The target is the S1 motif domain of polyribonucleotide nucleotidyltransferase from Nitratidesulfovibrio vulgaris.

Target sequence: GKNYTGKVRKVLEIGAIVEILPNLEALVHISQLDTNRVEQASDVARLGEDMVVKVIEINGDRIRASRKAVLLEEQ

Starting nanobody, numbered sequentially along its chain: EVQLVESGGGLVQPGGSLTLSCAASGFTSDIDIMAWYRQAPGKKRELVAYIDDDGETYYMKSVKGRFTISRDNAKNSVYLQMNSLRAEDTAVYYCAALSFLDREQYWGQGTLVTVSS

The two are predicted to dock like this:
Amino acid sequence: GKNYTGKVRKVLEIGAIVEILPNLEALVHISQLDTNRVEQASDVARLGEDMVVKVIEINGDRIRASRKAVLLEEQ
Amino acid sequence: EVQLVESGGGLVQPGGSLTLSCAASGFTSDIDIMAWYRQAPGKKRELVAYIDDDGETYYMKSVKGRFTISRDNAKNSVYLQMNSLRAEDTAVYYCAALSFLDREQYWGQGTLVTVSS
Repeated sequence: GKNYTGKVRKVLEIGAIVEILPNLEALVHISQLDTNRVEQASDVARLGEDMVVKVIEINGDRIRASRKAVLLEEQ
Repeated sequence: EVQLVESGGGLVQPGGSLTLSCAASGFTSDIDIMAWYRQAPGKKRELVAYIDDDGETYYMKSVKGRFTISRDNAKNSVYLQMNSLRAEDTAVYYCAALSFLDREQYWGQGTLVTVSS
């Protein structure tokens, strides 16, 4: 549930990989990139840019994060 | 070697149904998201539907209510049930799989769906 200012390390069509701490990455699913529907991750995520995300799930080595959750908090 | 193999495409009349299947093999990591895309002649490839490993789904507006995506995690397979097919659904349908640990989204070779009288 904590917000991180992460850096976009890889942009795939259906998700983005964001480094939230040194050597720690999380997946942001396309449904979690914006409050509006996003057709492709590259529409809102750019390689090397900062992105504030909230960690929403940890399952073993897989971490999921949400930009949508952060944006909703800012409303 | 990672492979995604689609099947189930074919010719169908308007109003008909088809089920597309995609089998994933060669993955050593979990597959976080499986998806179907389509590309009609002269148009860009578009996301049709996805399903994540928790069962959360998405559908593009024009197919919602007509198409159903499902997955079988034990078989690493994803399916697209297409009902009430229309001429505008004619396209090559591609399976895709995103693996977070692989840092990659993989693609199949496609299966053609033609909706025509």

All structures and binding effects described here are computed predictions, not experimental measurements.

The first design puts proline in place of the binder's Arg103. In the starting nanobody, the initial reference, this CDR3 residue forms a salt bridge with target Glu25, rests against Ile17 and hydrogen-bonds through its backbone to Lys10. The predicted effect on binding is strongly unfavorable, and no reliable bound arrangement emerges. Proline removes the charge and constrains the backbone, and either could be responsible.

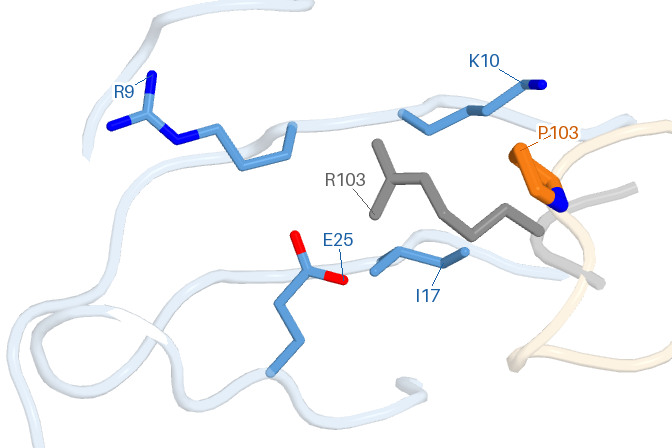
Proline in place of Arg103, overlaid on the reference pose near target Lys10, Ile17 and Glu25, with the old side chain gray, the new one orange and target residues blue. Here and below, any dashes link polar atoms that lie close in one sampled model; only those that persist from model to model count as bonds in the text.

Valine in place of Ile33 is combined with phenylalanine in place of Tyr58. The isoleucine touches target Ile14 and His29, and the tyrosine lies against target Arg37. This variant's computed binding is weaker than that of the reference. Both new residues keep those partners, and binder Tyr59 gains a backbone hydrogen bond to target Arg37, so the contacts do not explain the loss.

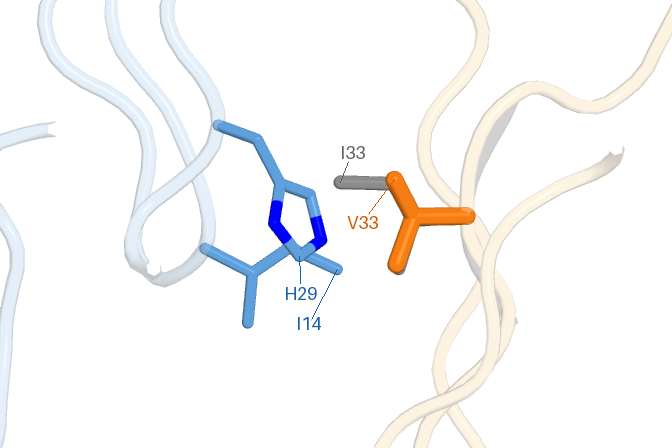
Valine in place of Ile33, beside target Ile14 and His29.

Proline takes the place of Asp30, a CDR1 residue that lies against target Arg62 and pairs with its charge. Swapped into the reference, it boosts predicted binding, and this design becomes the reference. Pro30 still touches the arginine, without the salt bridge. Its ring may hold the loop in a suitable shape, although the contacts alone do not account for the gain.

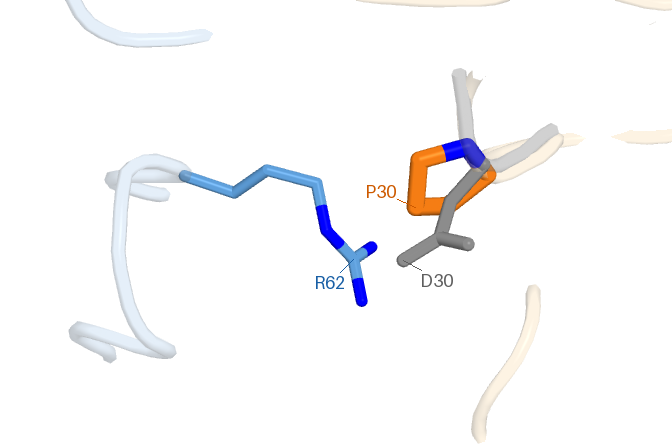
Proline in place of Asp30, beside target Arg62.

Two CDR3 substitutions follow: aspartate in place of Leu101 and phenylalanine in place of Gln105. The leucine touches target Asp61 and Arg62, while the glutamine lies along target Leu12, Glu13 and Ile14, hydrogen-bonding to the backbone of the latter two. The modelled effect on binding is unfavorable. The nanobody docks differently, with Phe105 against target Pro22 and Asp101 lacking a stable partner. Lost hydrogen bonds and repulsion from target Asp61 are both plausible causes.

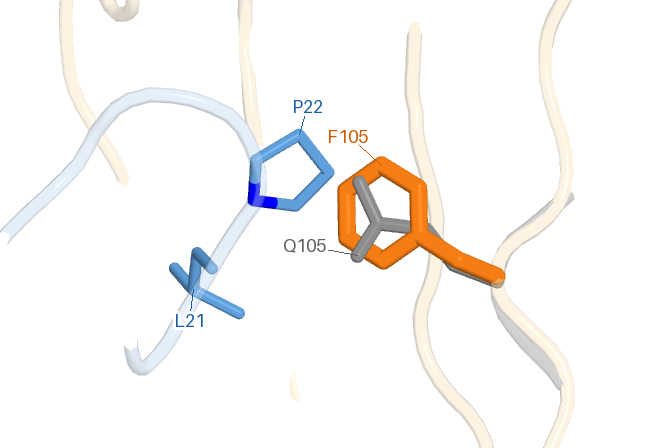
Phenylalanine in place of Gln105, near target Leu21 and Pro22, with the earlier binder overlaid on the new pose.

The next design has alanine in place of Pro30 and asparagine in place of Leu101. Both original residues touch target Arg62, and the leucine also meets Asp61. Binding of this variant is predicted to be weaker than that of the reference. Ala30 only grazes target Arg62, and Asn101 scarcely reaches target Asp61, suggesting that nonpolar bulk is useful at one or both positions.

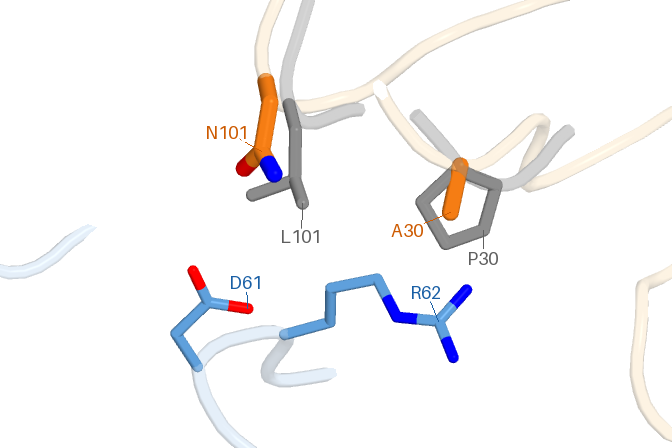
Alanine in place of Pro30 and asparagine in place of Leu101, beside target Asp61 and Arg62.

In CDR2, tyrosine in place of Asp53 accompanies glutamate in place of Tyr58. The aspartate forms salt bridges with target Arg62 and Arg64, and Tyr58 rests on target Arg37. Introduced together, the substitutions improve modelled binding, and both pass into the new reference. Glu58 forms a salt bridge with target Arg37, whereas Tyr53 only brushes target Arg62. The new charge pair is a plausible benefit, but neither substitution is tested alone.

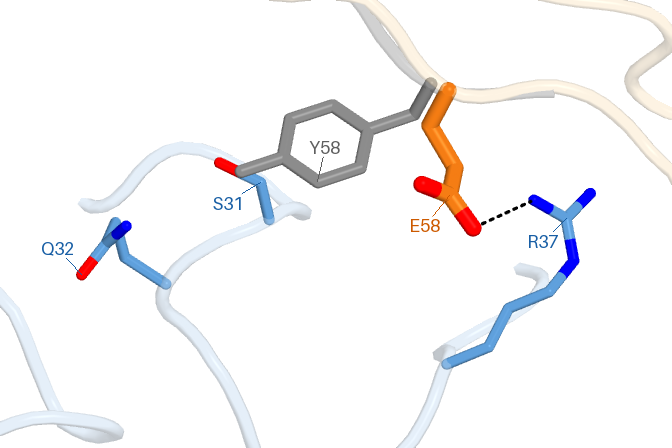
Glutamate in place of Tyr58, near target Ser31, Gln32 and Arg37.

Glutamine in place of Tyr59 is paired with arginine in place of Gln105. The backbone of Tyr59 hydrogen-bonds to target Arg37, and Gln105 bonds to the backbone of target Glu13 and Ile14. The expected effect on binding is strongly unfavorable, and the nanobody cannot be placed with confidence. Arginine might seem suited to the nearby glutamate, yet it may be too long to reproduce glutamine's hydrogen bonds. The substitution at position 59 could also contribute.

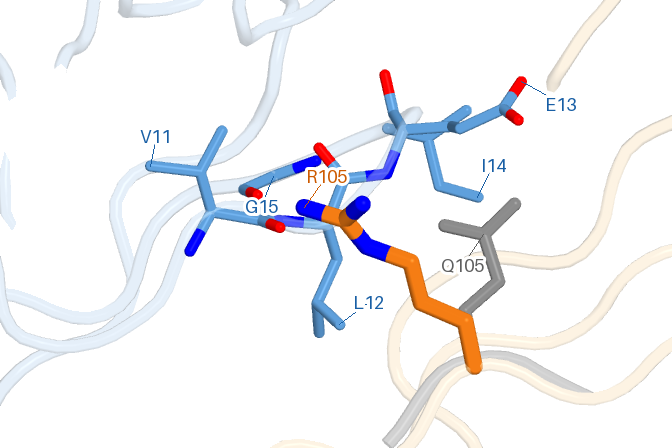
Arginine in place of Gln105, overlaid on the reference pose near target Leu12, Glu13 and Ile14.

Proline in place of Gln105 alters that same contact with the target's Leu12 to Ile14 loop, with no accompanying substitution. Here predicted binding is far weaker than that of the reference, and no dependable complex results. Proline has no side-chain amide to offer the target backbone, and it may also distort the end of CDR3.

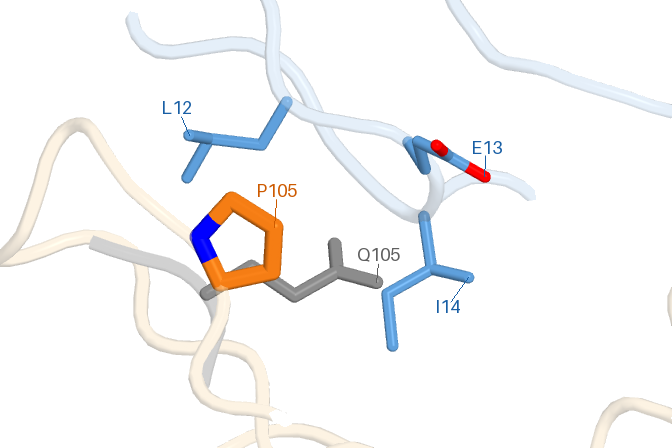
Proline in place of Gln105, overlaid on the reference pose beside target Leu12, Glu13 and Ile14.

Another design puts proline in place of Ile33, the CDR1 neighbor of target Ile14 and His29. Made in the reference, this substitution severely impairs computed binding. Pro33 keeps both partners, but binder Asp32 leaves target Leu27, and binder Glu58 loses its salt bridge to target Arg37. Binder Leu47 gains contacts with target Ile30 and Arg37, and binder Tyr50 a hydrogen bond to target His29. These scattered changes suggest that an altered loop shifts the wider interface.

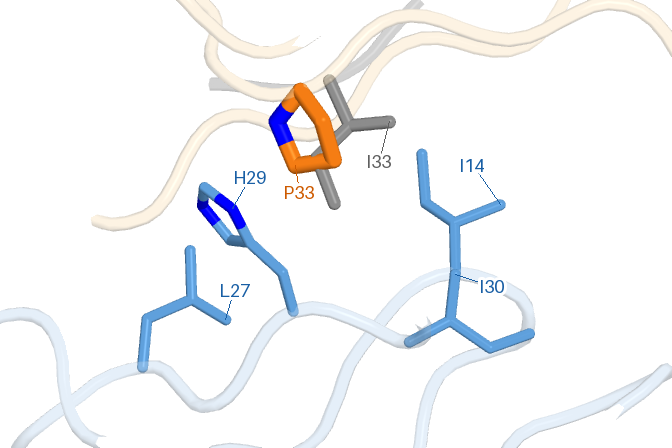
Proline in place of Ile33, among target Ile14, Leu27, His29 and Ile30.

Valine in place of Ile33 now appears alone, shortening the side chain that meets target Ile14 and His29. The predicted effect is unfavorable for binding. Val33 touches the same residues, but with one carbon fewer it probably fills the space less well. This may also have contributed to the result of its earlier pairing with Phe58.

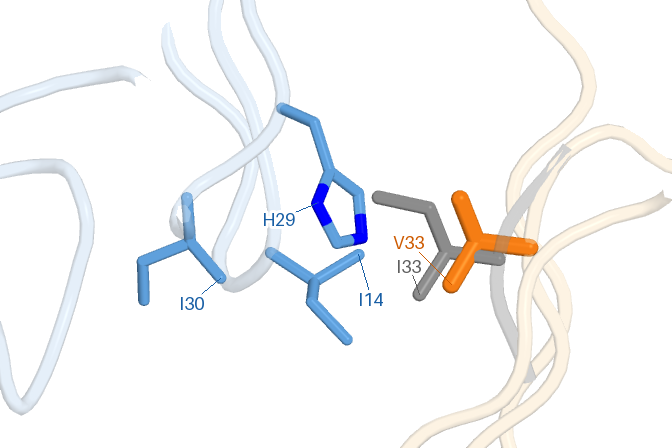
Valine in place of Ile33, near target Ile14, His29 and Ile30.

Aspartate returns in place of Tyr53, along with valine in place of Ser99. The tyrosine has only marginal contact with target Arg62, and the serine has no persistent target partner. This variant's modelled binding is stronger than that of the reference, which it replaces. Asp53 regains its salt bridges to target Arg62 and Arg64, while Val99 still makes no lasting contact. Restored charge pairing is a likely reason, though valine could help indirectly by shaping CDR3.

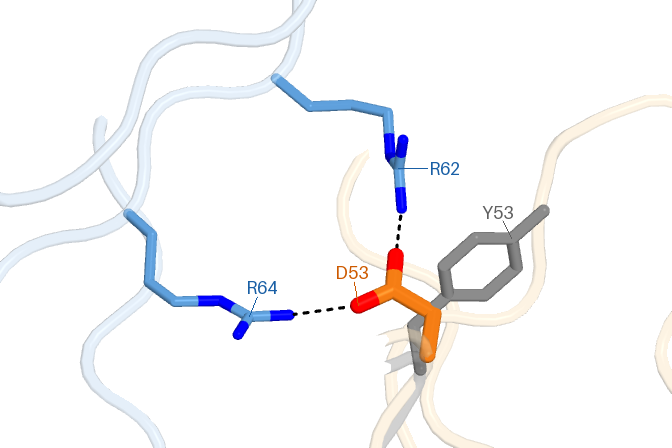
Aspartate in place of Tyr53, beside target Arg62 and Arg64.

Phenylalanine stands in place of Asp32, which touches target Leu27 and forms a salt bridge with target Arg62. Swapped into the reference, it greatly impairs predicted binding and leaves the bound orientation uncertain. An aromatic ring could in principle suit the leucine, but the lost charge and added bulk probably outweigh any such benefit.

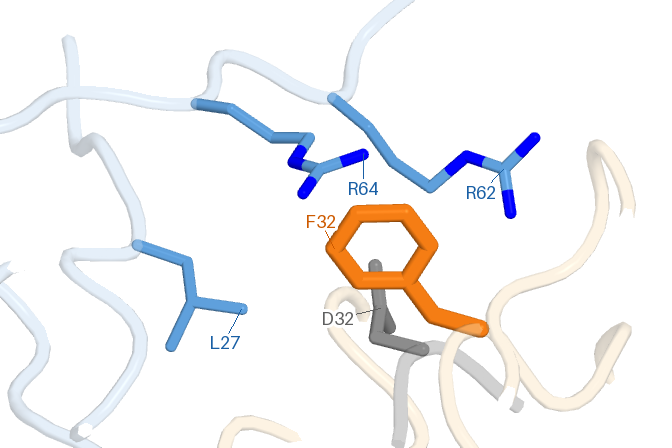
Phenylalanine in place of Asp32, with target Leu27, Arg62 and Arg64.

Isoleucine in place of Asp53 comes with tryptophan in place of Tyr59. The aspartate pairs with target Arg62 and Arg64, and the tyrosine's backbone bonds to target Arg37. The computed effect on binding is unfavorable. Both new residues merely skim their predecessors' partners, and binder Arg103 now sits near the like charge of target Lys10. Loss of polar interactions is the probable cost, though it cannot be divided between the substitutions.

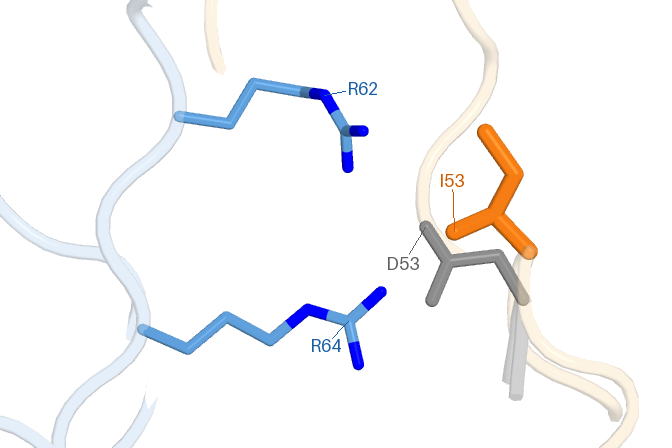
Isoleucine in place of Asp53, beside target Arg62 and Arg64.

Methionine in place of Glu104 changes the CDR3 residue that forms a salt bridge with target Lys10. For this variant, binding is expected to be far weaker than for the reference, and no credible docking arrangement is found. Methionine has similar reach but no charge, which points to the pairing with lysine as an important anchor.

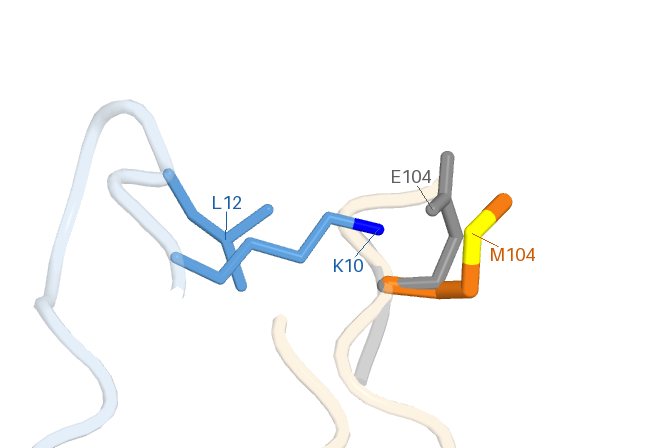
Methionine in place of Glu104, overlaid on the reference pose near target Lys10 and Leu12.

Tryptophan in place of Asp53 is joined by tyrosine in place of Phe100. The aspartate bridges target Arg62 and Arg64, while the phenylalanine nestles among target Ile17, Glu25, Ala26, Leu27 and Arg62. Together the substitutions sharply reduce predicted binding relative to the reference. Trp53 lies against target Glu57 and Arg64 and hydrogen-bonds to the glutamate. Tyr100 bonds to the backbone of target Glu25 but loses Ile17. The new hydrogen bonds apparently fail to repay the lost salt bridges, the altered nonpolar fit, or both.

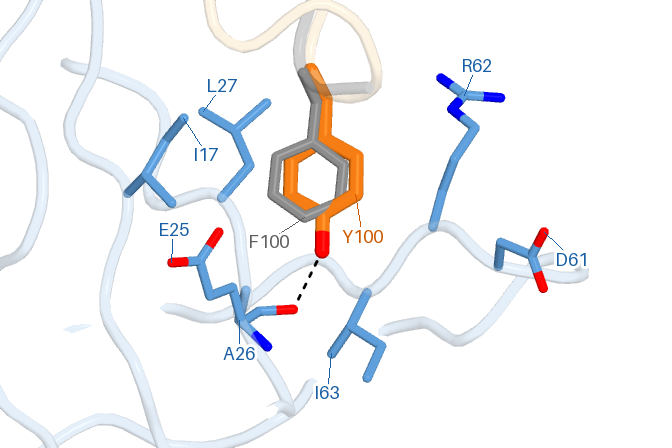
Tyrosine in place of Phe100, among target Ile17, Glu25, Ala26, Leu27 and Arg62.

Leucine in place of Ile33 is combined with aspartate in place of Tyr50. The isoleucine touches target Ile14 and His29, and the tyrosine covers target His29, Ile30 and Ser31. The modelled effect on binding is about neutral, and the reference is retained. Leu33 moves to target Arg64, while Asp50 touches target Ile14 and hydrogen-bonds to His29. Binder Tyr37 gains a hydrogen bond to the backbone of target Ile14. Against this, binder Pro30, Asp32 and Asp53 lose interactions with target Arg62, Leu27 and Arg64, respectively, and binder Asp52 nears the like charge of target Glu57. Gains and losses appear to cancel.

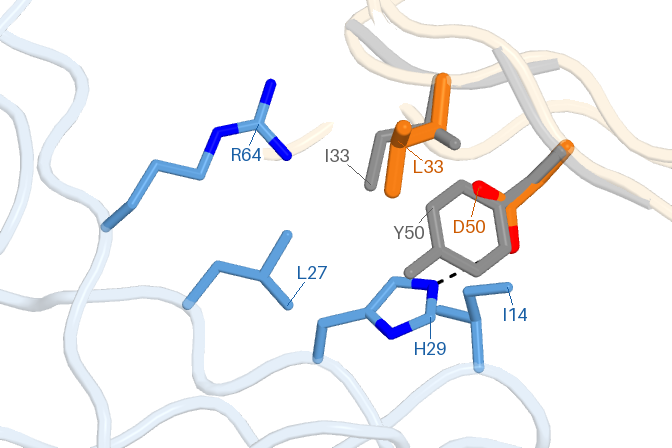
Leucine in place of Ile33 and aspartate in place of Tyr50, near target Ile14, Leu27, His29 and Arg64, with the earlier binder overlaid on the new pose.

Glycine in place of Glu58 accompanies isoleucine in place of Arg103. The glutamate pairs with target Arg37, and the arginine pairs with target Glu25 while also contacting Lys10 and Ile17. This variant's predicted binding is far weaker than that of the reference, with no well-defined complex. Removing salt bridges at separate sites is a likely cause, although the share of each substitution is unknown.

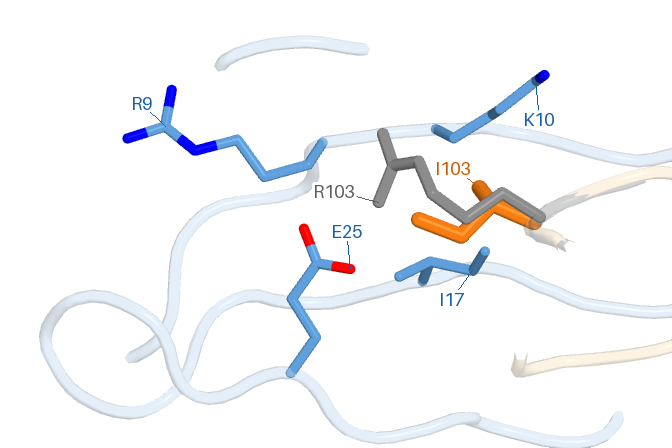
Isoleucine in place of Arg103, overlaid on the reference pose near target Lys10, Ile17 and Glu25.

The best design of the series carries proline in place of Asp30, glutamate in place of Tyr58 and valine in place of Ser99. Its predicted binding is far stronger than that of the starting nanobody, and its interface is modelled with moderate confidence.

Final sequence: EVQLVESGGGLVQPGGSLTLSCAASGFTSPIDIMAWYRQAPGKKRELVAYIDDDGETEYMKSVKGRFTISRDNAKNSVYLQMNSLRAEDTAVYYCAALVFLDREQYWGQGTLVTVSS

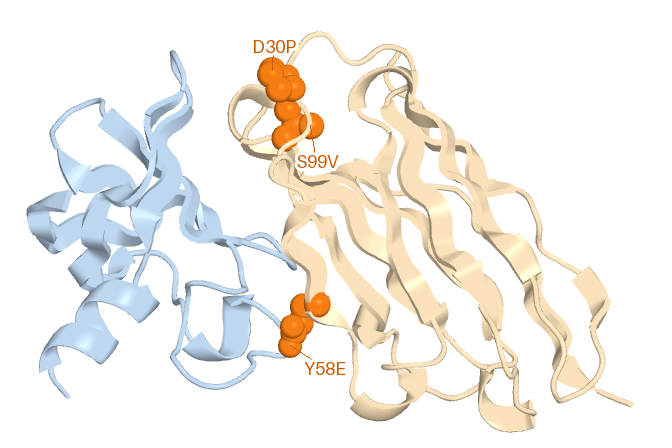
The whole final complex, with the target pale blue, the binder pale orange and the side chains that differ from the start as orange spheres.

Against this target, the predictions favor complementary charges around a closely fitted nonpolar patch. Acidic binder residues meet the target's basic ones: Asp32 and Asp52 to Asp54 face Arg62 or Arg64, Glu58 faces Arg37, and Glu104 faces Lys10. Binder Arg103 supplies the opposite charge for target Glu25. The binder's Ile33, Leu98 and Phe100 cover the target surface around Ile14, Ile17 and Leu27, with isoleucine preferred to valine at position 33. Binder Pro30 and Leu101 offer nonpolar contact to target Arg62, and binder Gln105 offers an amide to the backbone of target Glu13 and Ile14.

Single substitutions argue most clearly against proline at binder positions 33, 103 and 105, and against hydrophobic replacements for the acids at 32 and 104. Paired substitutions suggest, less directly, avoiding bulky uncharged residues at 53, polar ones at 101, tyrosine at 100 and larger side chains at 105.